Engineer: This site on glyoxalase mixes exposed leucines with charged side chains, mostly on helices, so a binder has to cover greasy surface while accommodating the charges beside it.

The target sequence is: MNDRENDLVKARPQISPKSISENMSNDERFQNSTLRPVIKLQSSLLIAAFRNYIIKRKNVFYDLSLEKRLQYIENAIQKDMKFRNSLKGMIIGQFTLKEYQEYIQNSSPLNKRMMNIVVERLKDNVLLFEKDVSFTAVI

The starting nanobody is: QLQLVESGGGLVQAGGSLRLSCTASGSARTMGWFRQGPGKEREFVASINIADGDTYYVDSVKGRFTISRDNAKNTLYLQMNSLKSEDTAVYYCAAFELSPSFAGIHWGKGTRVTVSS

Here is the predicted structure of the unmutated complex.
Amino acid sequence: MNDRENDLVKARPQISPKSISENMSNDERFQNSTLRPVIKLQSSLLIAAFRNYIIKRKNVFYDLSLEKRLQYIENAIQKDMKFRNSLKGMIIGQFTLKEYQEYIQNSSPLNKRMMNIVVERLKDNVLLFEKDVSFTAVI
Amino acid sequence: QLQLVESGGGLVQAGGSLRLSCTASGSARTMGWFRQGPGKEREFVASINIADGDTYYVDSVKGRFTISRDNAKNTLYLQMNSLKSEDTAVYYCAAFELSPSFAGIHWGKGTRVTVSS
Repeated sequence: MNDRENDLVKARPQISPKSISENMSNDERFQNSTLRPVIKLQSSLLIAAFRNYIIKRKNVFYDLSLEKRLQYIENAIQKDMKFRNSLKGMIIGQFTLKEYQEYIQNSSPLNKRMMNIVVERLKDNVLLFEKDVSFTAVI
Repeated sequence: QLQLVESGGGLVQAGGSLRLSCTASGSARTMGWFRQGPGKEREFVASINIADGDTYYVDSVKGRFTISRDNAKNTLYLQMNSLKSEDTAVYYCAAFELSPSFAGIHWGKGTRVTVSS
């Protein structure tokens, strides 16, 4: 393993090898061993990218109800192909060559798993995208 | 509905420490702390994702504040060290839940922190 490959793996949050089940599908194994650690590593960047996405769309997101904000996150990731592809690049760029070789053998279902994790992570962090909710405490 | 009760606010000298607590009546996906200083908009301070323990901090408090959770007590903490006058604010506990039928951000009533110079 070259210096790049070692450095990439070392940078990731640790996942216990014993949490990986022999009964997992190959897709589940790749998800738990590669996608989840890499997306966790990249979380600050993904959050920053989404904040920039909001800015470029005139901050309309902050005028939305919570339900509409969650739908906005979903649409930005699943339906805006330019943005989706930029996030995909941020994640795949952290793969080792071996991981990339495995990924290209099954990229369509792995992309679906990848983007679902990104959507859920951004939704889970909706508090980071909260703007002024001021007046409720006065009532 | 999820209820959040904060405690631990008070008056403290600059350089001092305080620990805020927030007891939740149920579970959430993410919990966090916000603050609102005099004449300012409410701002994010810190959050913790309940399932995996990931934490996030605004840059101005990173290294000084620590968010943590006691899952057995359903209690969120904010340990605030090296307090500065700009940390003076009402601190709010927040919780995000997502269920099949609805999603909500729930807010506490806030606890006041005053940092004297």

Analyst: The structures and all effects on binding are computed predictions, not measurements. Numbering runs sequentially along each chain, without an antibody scheme. Each candidate is built on and compared with the best design so far, the reference.

Engineer: What does F96R do?

Analyst: Predicted affinity falls sharply. The binder's Phe96 lies against target Leu66, Leu70, Asp124, Val126 and Leu127, whereas the arginine variant has no reliable placement. A charge probably suits this largely hydrophobic patch poorly.

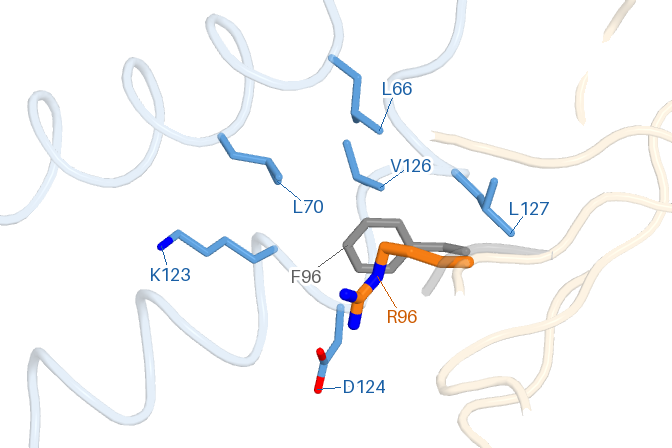
F96R overlaid on the earlier pose, with the old side chain gray, the new one orange, and target residues including Leu66, Leu70 and Val126 blue. Here and below, any dashes link polar atoms that lie close in one sampled model; the text counts only contacts that most of the models share.

Engineer: And T30I?

Analyst: It ranks far lower. The binder's Thr30 hydrogen-bonds to the backbone of target Asp124 and touches Leu127. Isoleucine yields no dependable pose, plausibly because it adds bulk and removes the hydroxyl.

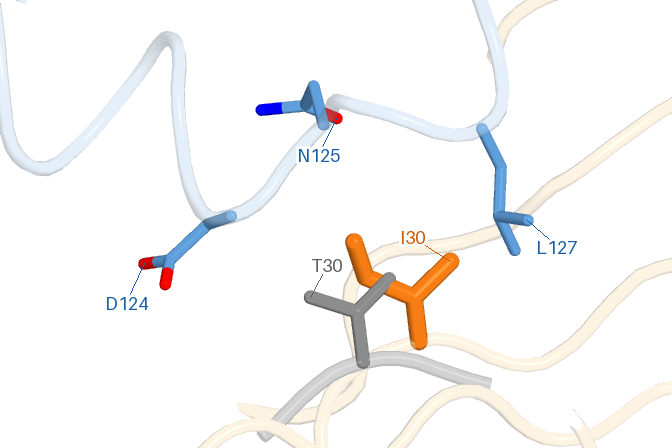
T30I beside target Asp124, Asn125 and Leu127.

Engineer: How does F96M fare?

Analyst: The predicted effect is strongly negative. Methionine keeps target Asp124 and Val126 but loses the leucines, and the binder shifts, forming backbone hydrogen bonds with the target's tail. A flexible chain seems a poor substitute for the ring.

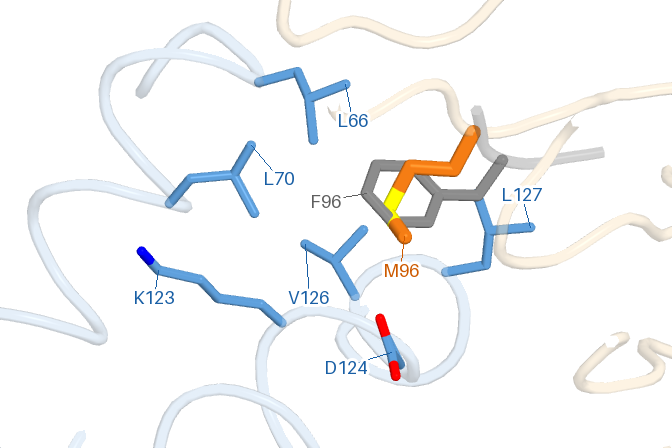
F96M among target Leu66, Leu70, Val126 and Leu127.

Engineer: What about T30Y/N49Q?

Analyst: This candidate ranks far lower, with no trustworthy pose. It replaces the hydrogen-bonding Thr30 and lengthens Asn49, which only grazes target Asp124 and Asn125. Crowding is possible, but the pair cannot assign blame.

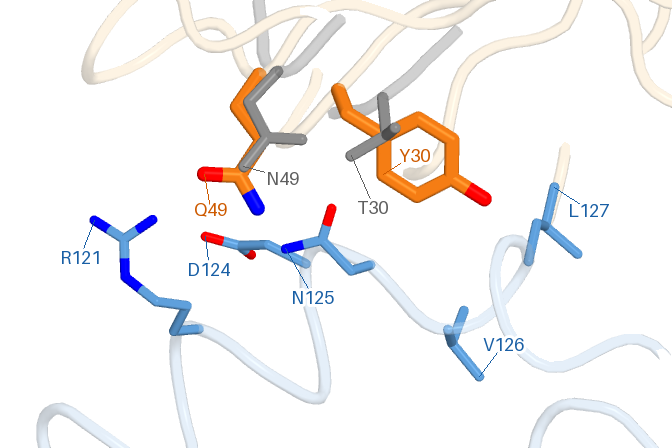
T30Y/N49Q near target Arg121, Asp124 and Asn125.

Engineer: What happens with A103S/G104A?

Analyst: Predicted affinity rises, and this becomes the reference. Both positions still only skim target Leu66, with Ser103 also near Glu67 and Leu70. Elsewhere, binder Tyr56 meets target Ala137, and binder Asp59 hydrogen-bonds to Thr136. Replacing glycine may stiffen the loop, but the local contacts explain little and neither mutation is isolated.

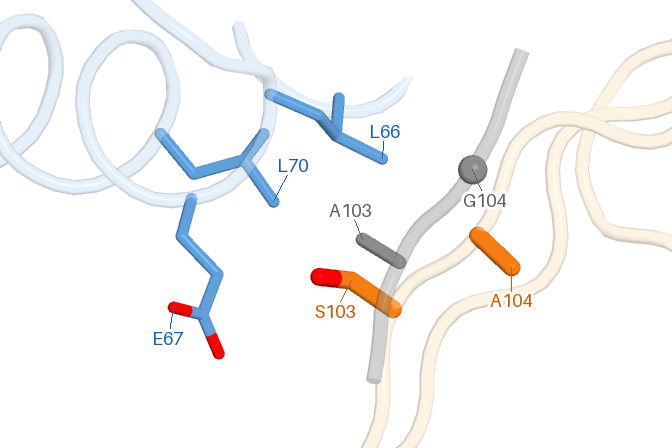
A103S/G104A beside target Leu66, Glu67 and Leu70.

Engineer: And F96L on that background?

Analyst: It is predicted to impair binding severely. Leucine retains target Leu70 and Asp124 but gives up Leu66, Lys123, Val126 and Leu127. Although hydrophobic, it appears too small to span the patch.

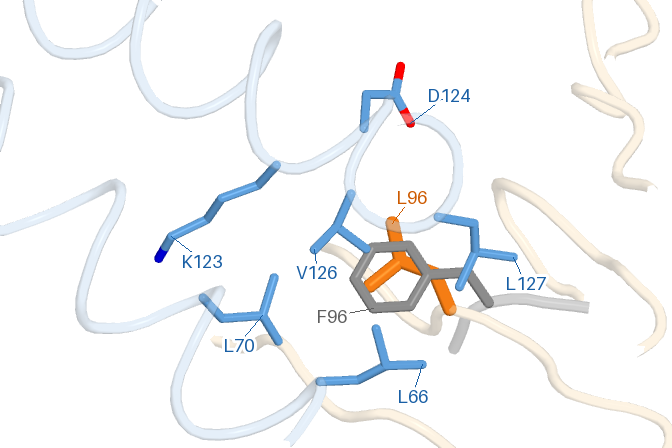
F96L among target Leu66, Leu70, Asp124 and Val126.

Engineer: How does F96Y compare?

Analyst: Predicted affinity decreases steeply. Tyrosine holds most of the ring's contacts but loses target Leu66 and Leu127. Its hydroxyl may be hard to accommodate against nonpolar surface.

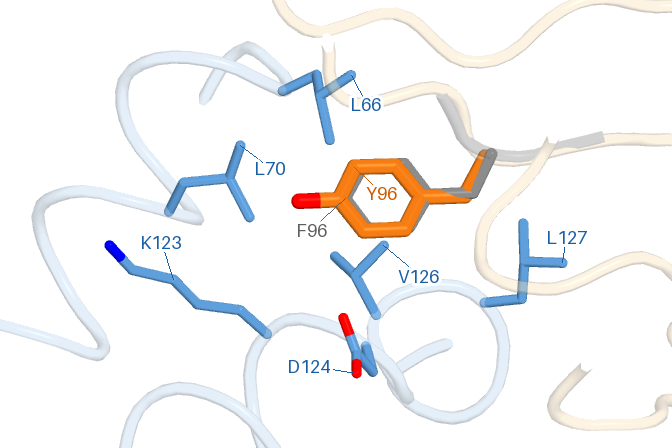
F96Y with target Leu66, Leu70, Lys123 and Leu127.

Engineer: What comes of S47N/D54R?

Analyst: The candidate ranks far lower and has no credible docking. In the reference, binder Ser47 brushes target Leu128, while Asp54 forms salt bridges with target Lys40 and Arg121. Arginine could repel those positive charges, though Asn47 may contribute too.

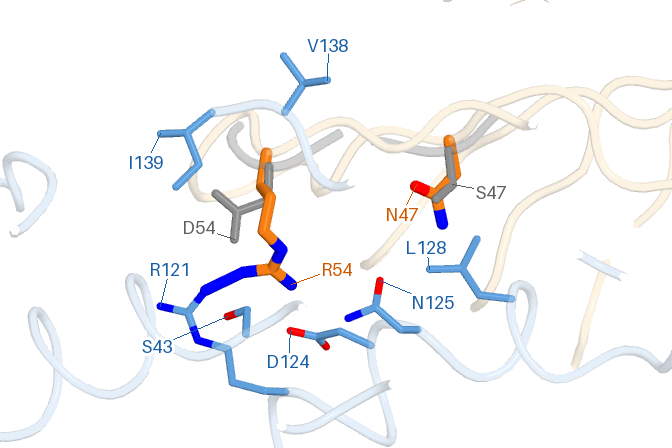
S47N/D54R near target Ser43, Arg121 and Leu128.

Engineer: And R29Y?

Analyst: Predicted affinity falls a long way. Binder Arg29 forms salt bridges with target Glu120 and Asp124, whereas tyrosine merely rests against Asp124. Contacts with target Thr136 and Ala137 also disappear. The acidic pair apparently favors a positive partner.

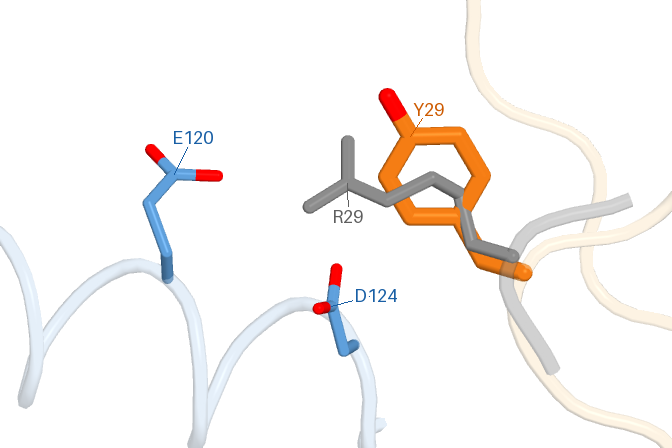
R29Y facing target Glu120 and Asp124.

Engineer: What does S47F/D54I do?

Analyst: Predicted affinity is essentially unchanged, so the reference stays. Phe47 settles against target Asn125 and Leu128, while Ile54 trades the salt bridges for contact with Lys40 and Ile139. New packing may offset the lost charge pairing.

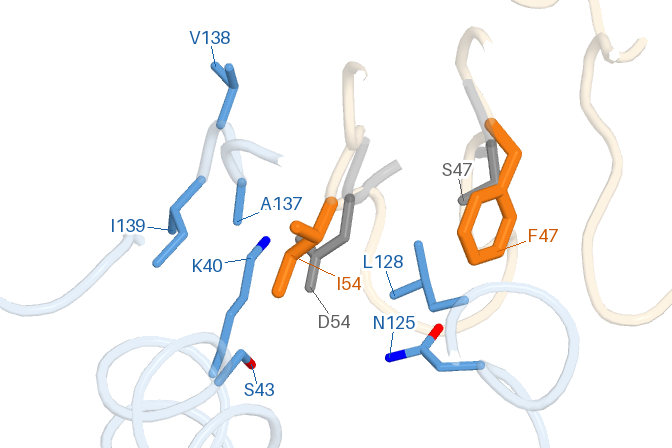
S47F/D54I with target Lys40, Asn125, Leu128 and Ile139.

Engineer: How about T30S?

Analyst: The predicted effect is positive, and Ser30 is carried forward. Serine preserves the hydrogen bond to the backbone of target Asp124 while giving up contact with Leu127. Shedding the methyl group may let the hydroxyl sit more comfortably in a tight space.

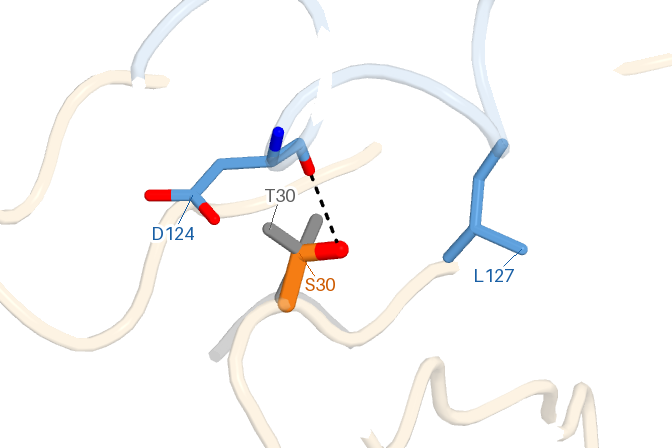
T30S beside target Asp124 and Leu127.

Engineer: And G32W?

Analyst: It is predicted to impair binding greatly. Binder Gly32 makes only glancing contact with target Leu127, and tryptophan leaves no reliable complex. There is probably no room for so large a ring.

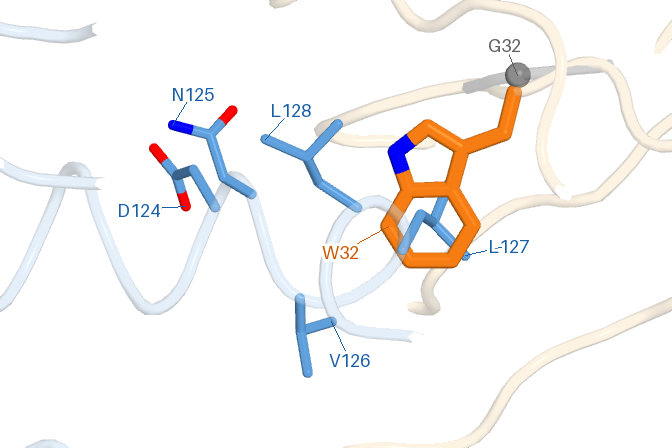
G32W overlaid on the earlier pose, near target Val126, Leu127 and Leu128.

Engineer: What does F96L do with Ser30 present?

Analyst: Again it ranks far lower. Leucine keeps target Leu66, Asp124 and Val126 but loses Leu70 and Leu127, and binder Arg29 loses its bridge to Glu120. On both backgrounds, leucine covers only part of the patch.

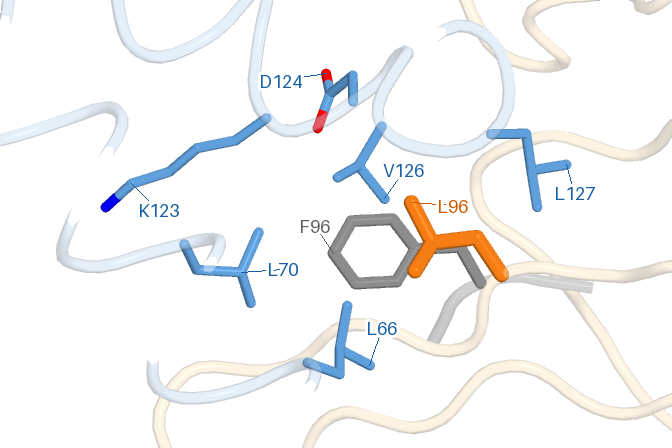
F96L amid target Leu66, Leu70, Val126 and Leu127.

Engineer: What about D54A?

Analyst: The predicted effect is neutral, and the mutation is not kept. Alanine loses the salt bridges to target Lys40 and Arg121, while binder Thr55 and Asp59 gain hydrogen bonds to the backbone of the target's tail. Either these compensate or the bridges add little.

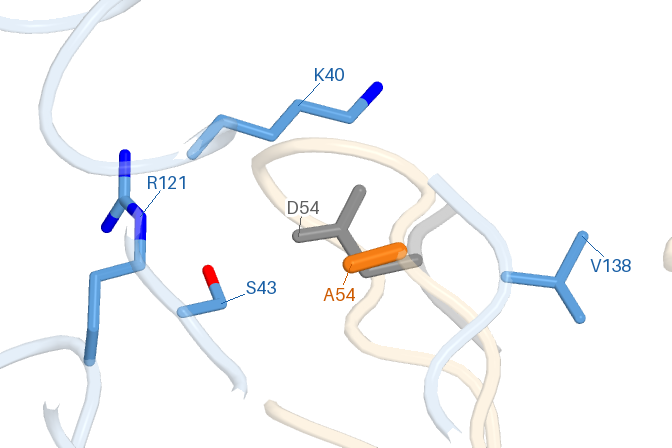
D54A near target Lys40, Arg121 and Val138.

Engineer: How does S30N/S103R fare?

Analyst: Predicted affinity decreases. Asn30 hydrogen-bonds to the backbone of target Val126 and Leu127 instead of Asp124. Arg103 leaves target Leu66 for Leu70 and a salt bridge with Glu67. However, binder Phe44, Tyr56 and Phe96 each lose some contact, so the larger side chains may disturb neighboring packing.

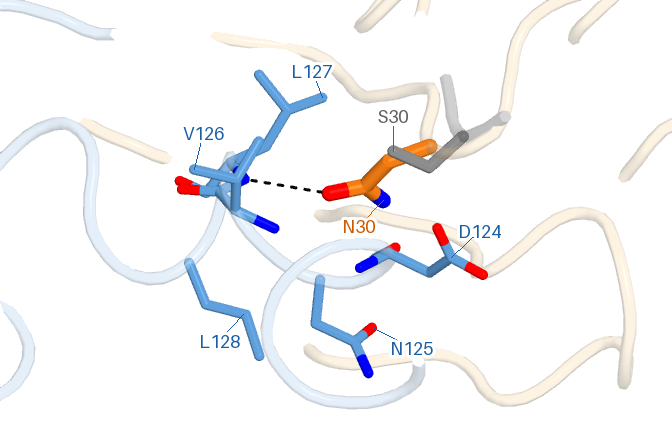
S30N beside target Asp124, Val126 and Leu127.

Engineer: And S30Y alone?

Analyst: The predicted effect is heavily negative. Tyrosine touches target Asp124 without the backbone hydrogen bond, and the binder moves, separating its Phe34 from target Glu130 and its Phe44 from Leu128. This suggests that position 30 has little spare room.

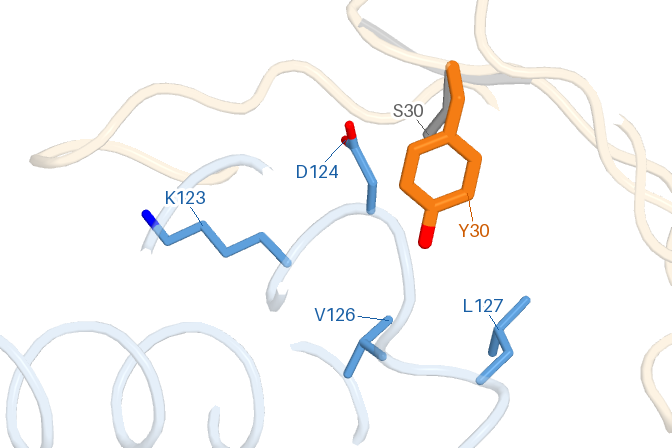
S30Y with the old binder overlaid on the new pose, near target Lys123, Asp124 and Leu127.

Engineer: What happens with N49L?

Analyst: Predicted affinity increases, making this candidate the reference. Where asparagine scarcely reaches target Asp124 and Asn125, leucine nestles against both and against Arg121. Even charged residues have nonpolar carbon segments, and leucine probably fits against these.

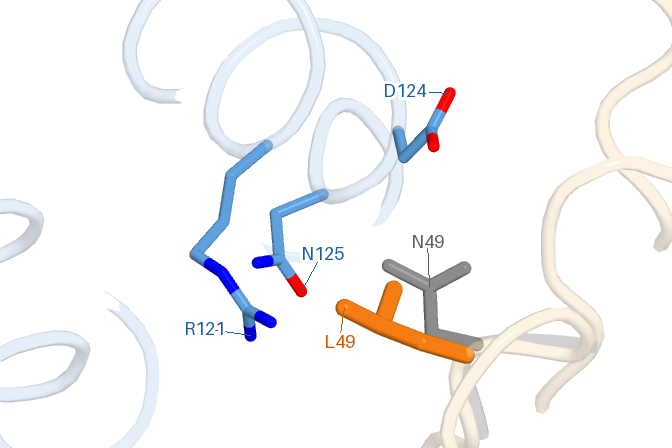
N49L against target Arg121, Asp124 and Asn125.

Engineer: Which design is best overall?

Analyst: The one carrying T30S/N49L/A103S/G104A, which ranks far higher than the start and has a confidently predicted interface.

Its sequence is: QLQLVESGGGLVQAGGSLRLSCTASGSARSMGWFRQGPGKEREFVASILIADGDTYYVDSVKGRFTISRDNAKNTLYLQMNSLKSEDTAVYYCAAFELSPSFSAIHWGKGTRVTVSS

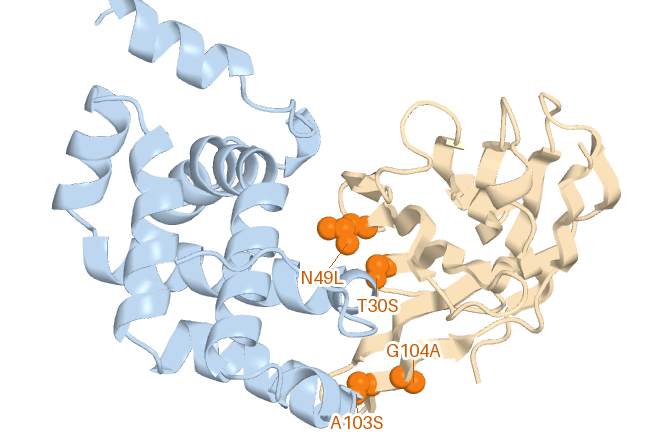
The whole final complex, with the target pale blue, the binder pale orange, and side chains that differ from the start as orange spheres.

Engineer: So what does this target want from a binder?

Analyst: The predictions favor phenylalanine at binder position 96, spread across target Leu66, Leu70 and Val126, and arginine at 29, paired with target Glu120 and Asp124. They prefer a small hydroxyl at 30 for the backbone hydrogen bond, leucine at 49, and Ser103 with Ala104 as a pair. Binder Phe34, Phe44, Tyr56 and Ile105 cover target Leu127 and Leu128, though no mutation tests them. Position 54 is more forgiving, since alanine ranks about level with aspartate.

They argue against replacing Phe96, even with tyrosine or leucine, against trading Arg29 for tyrosine, and against bulk at 30 or 32. A positive charge at 54 also looks unfavorable, although that evidence comes only from a double mutation.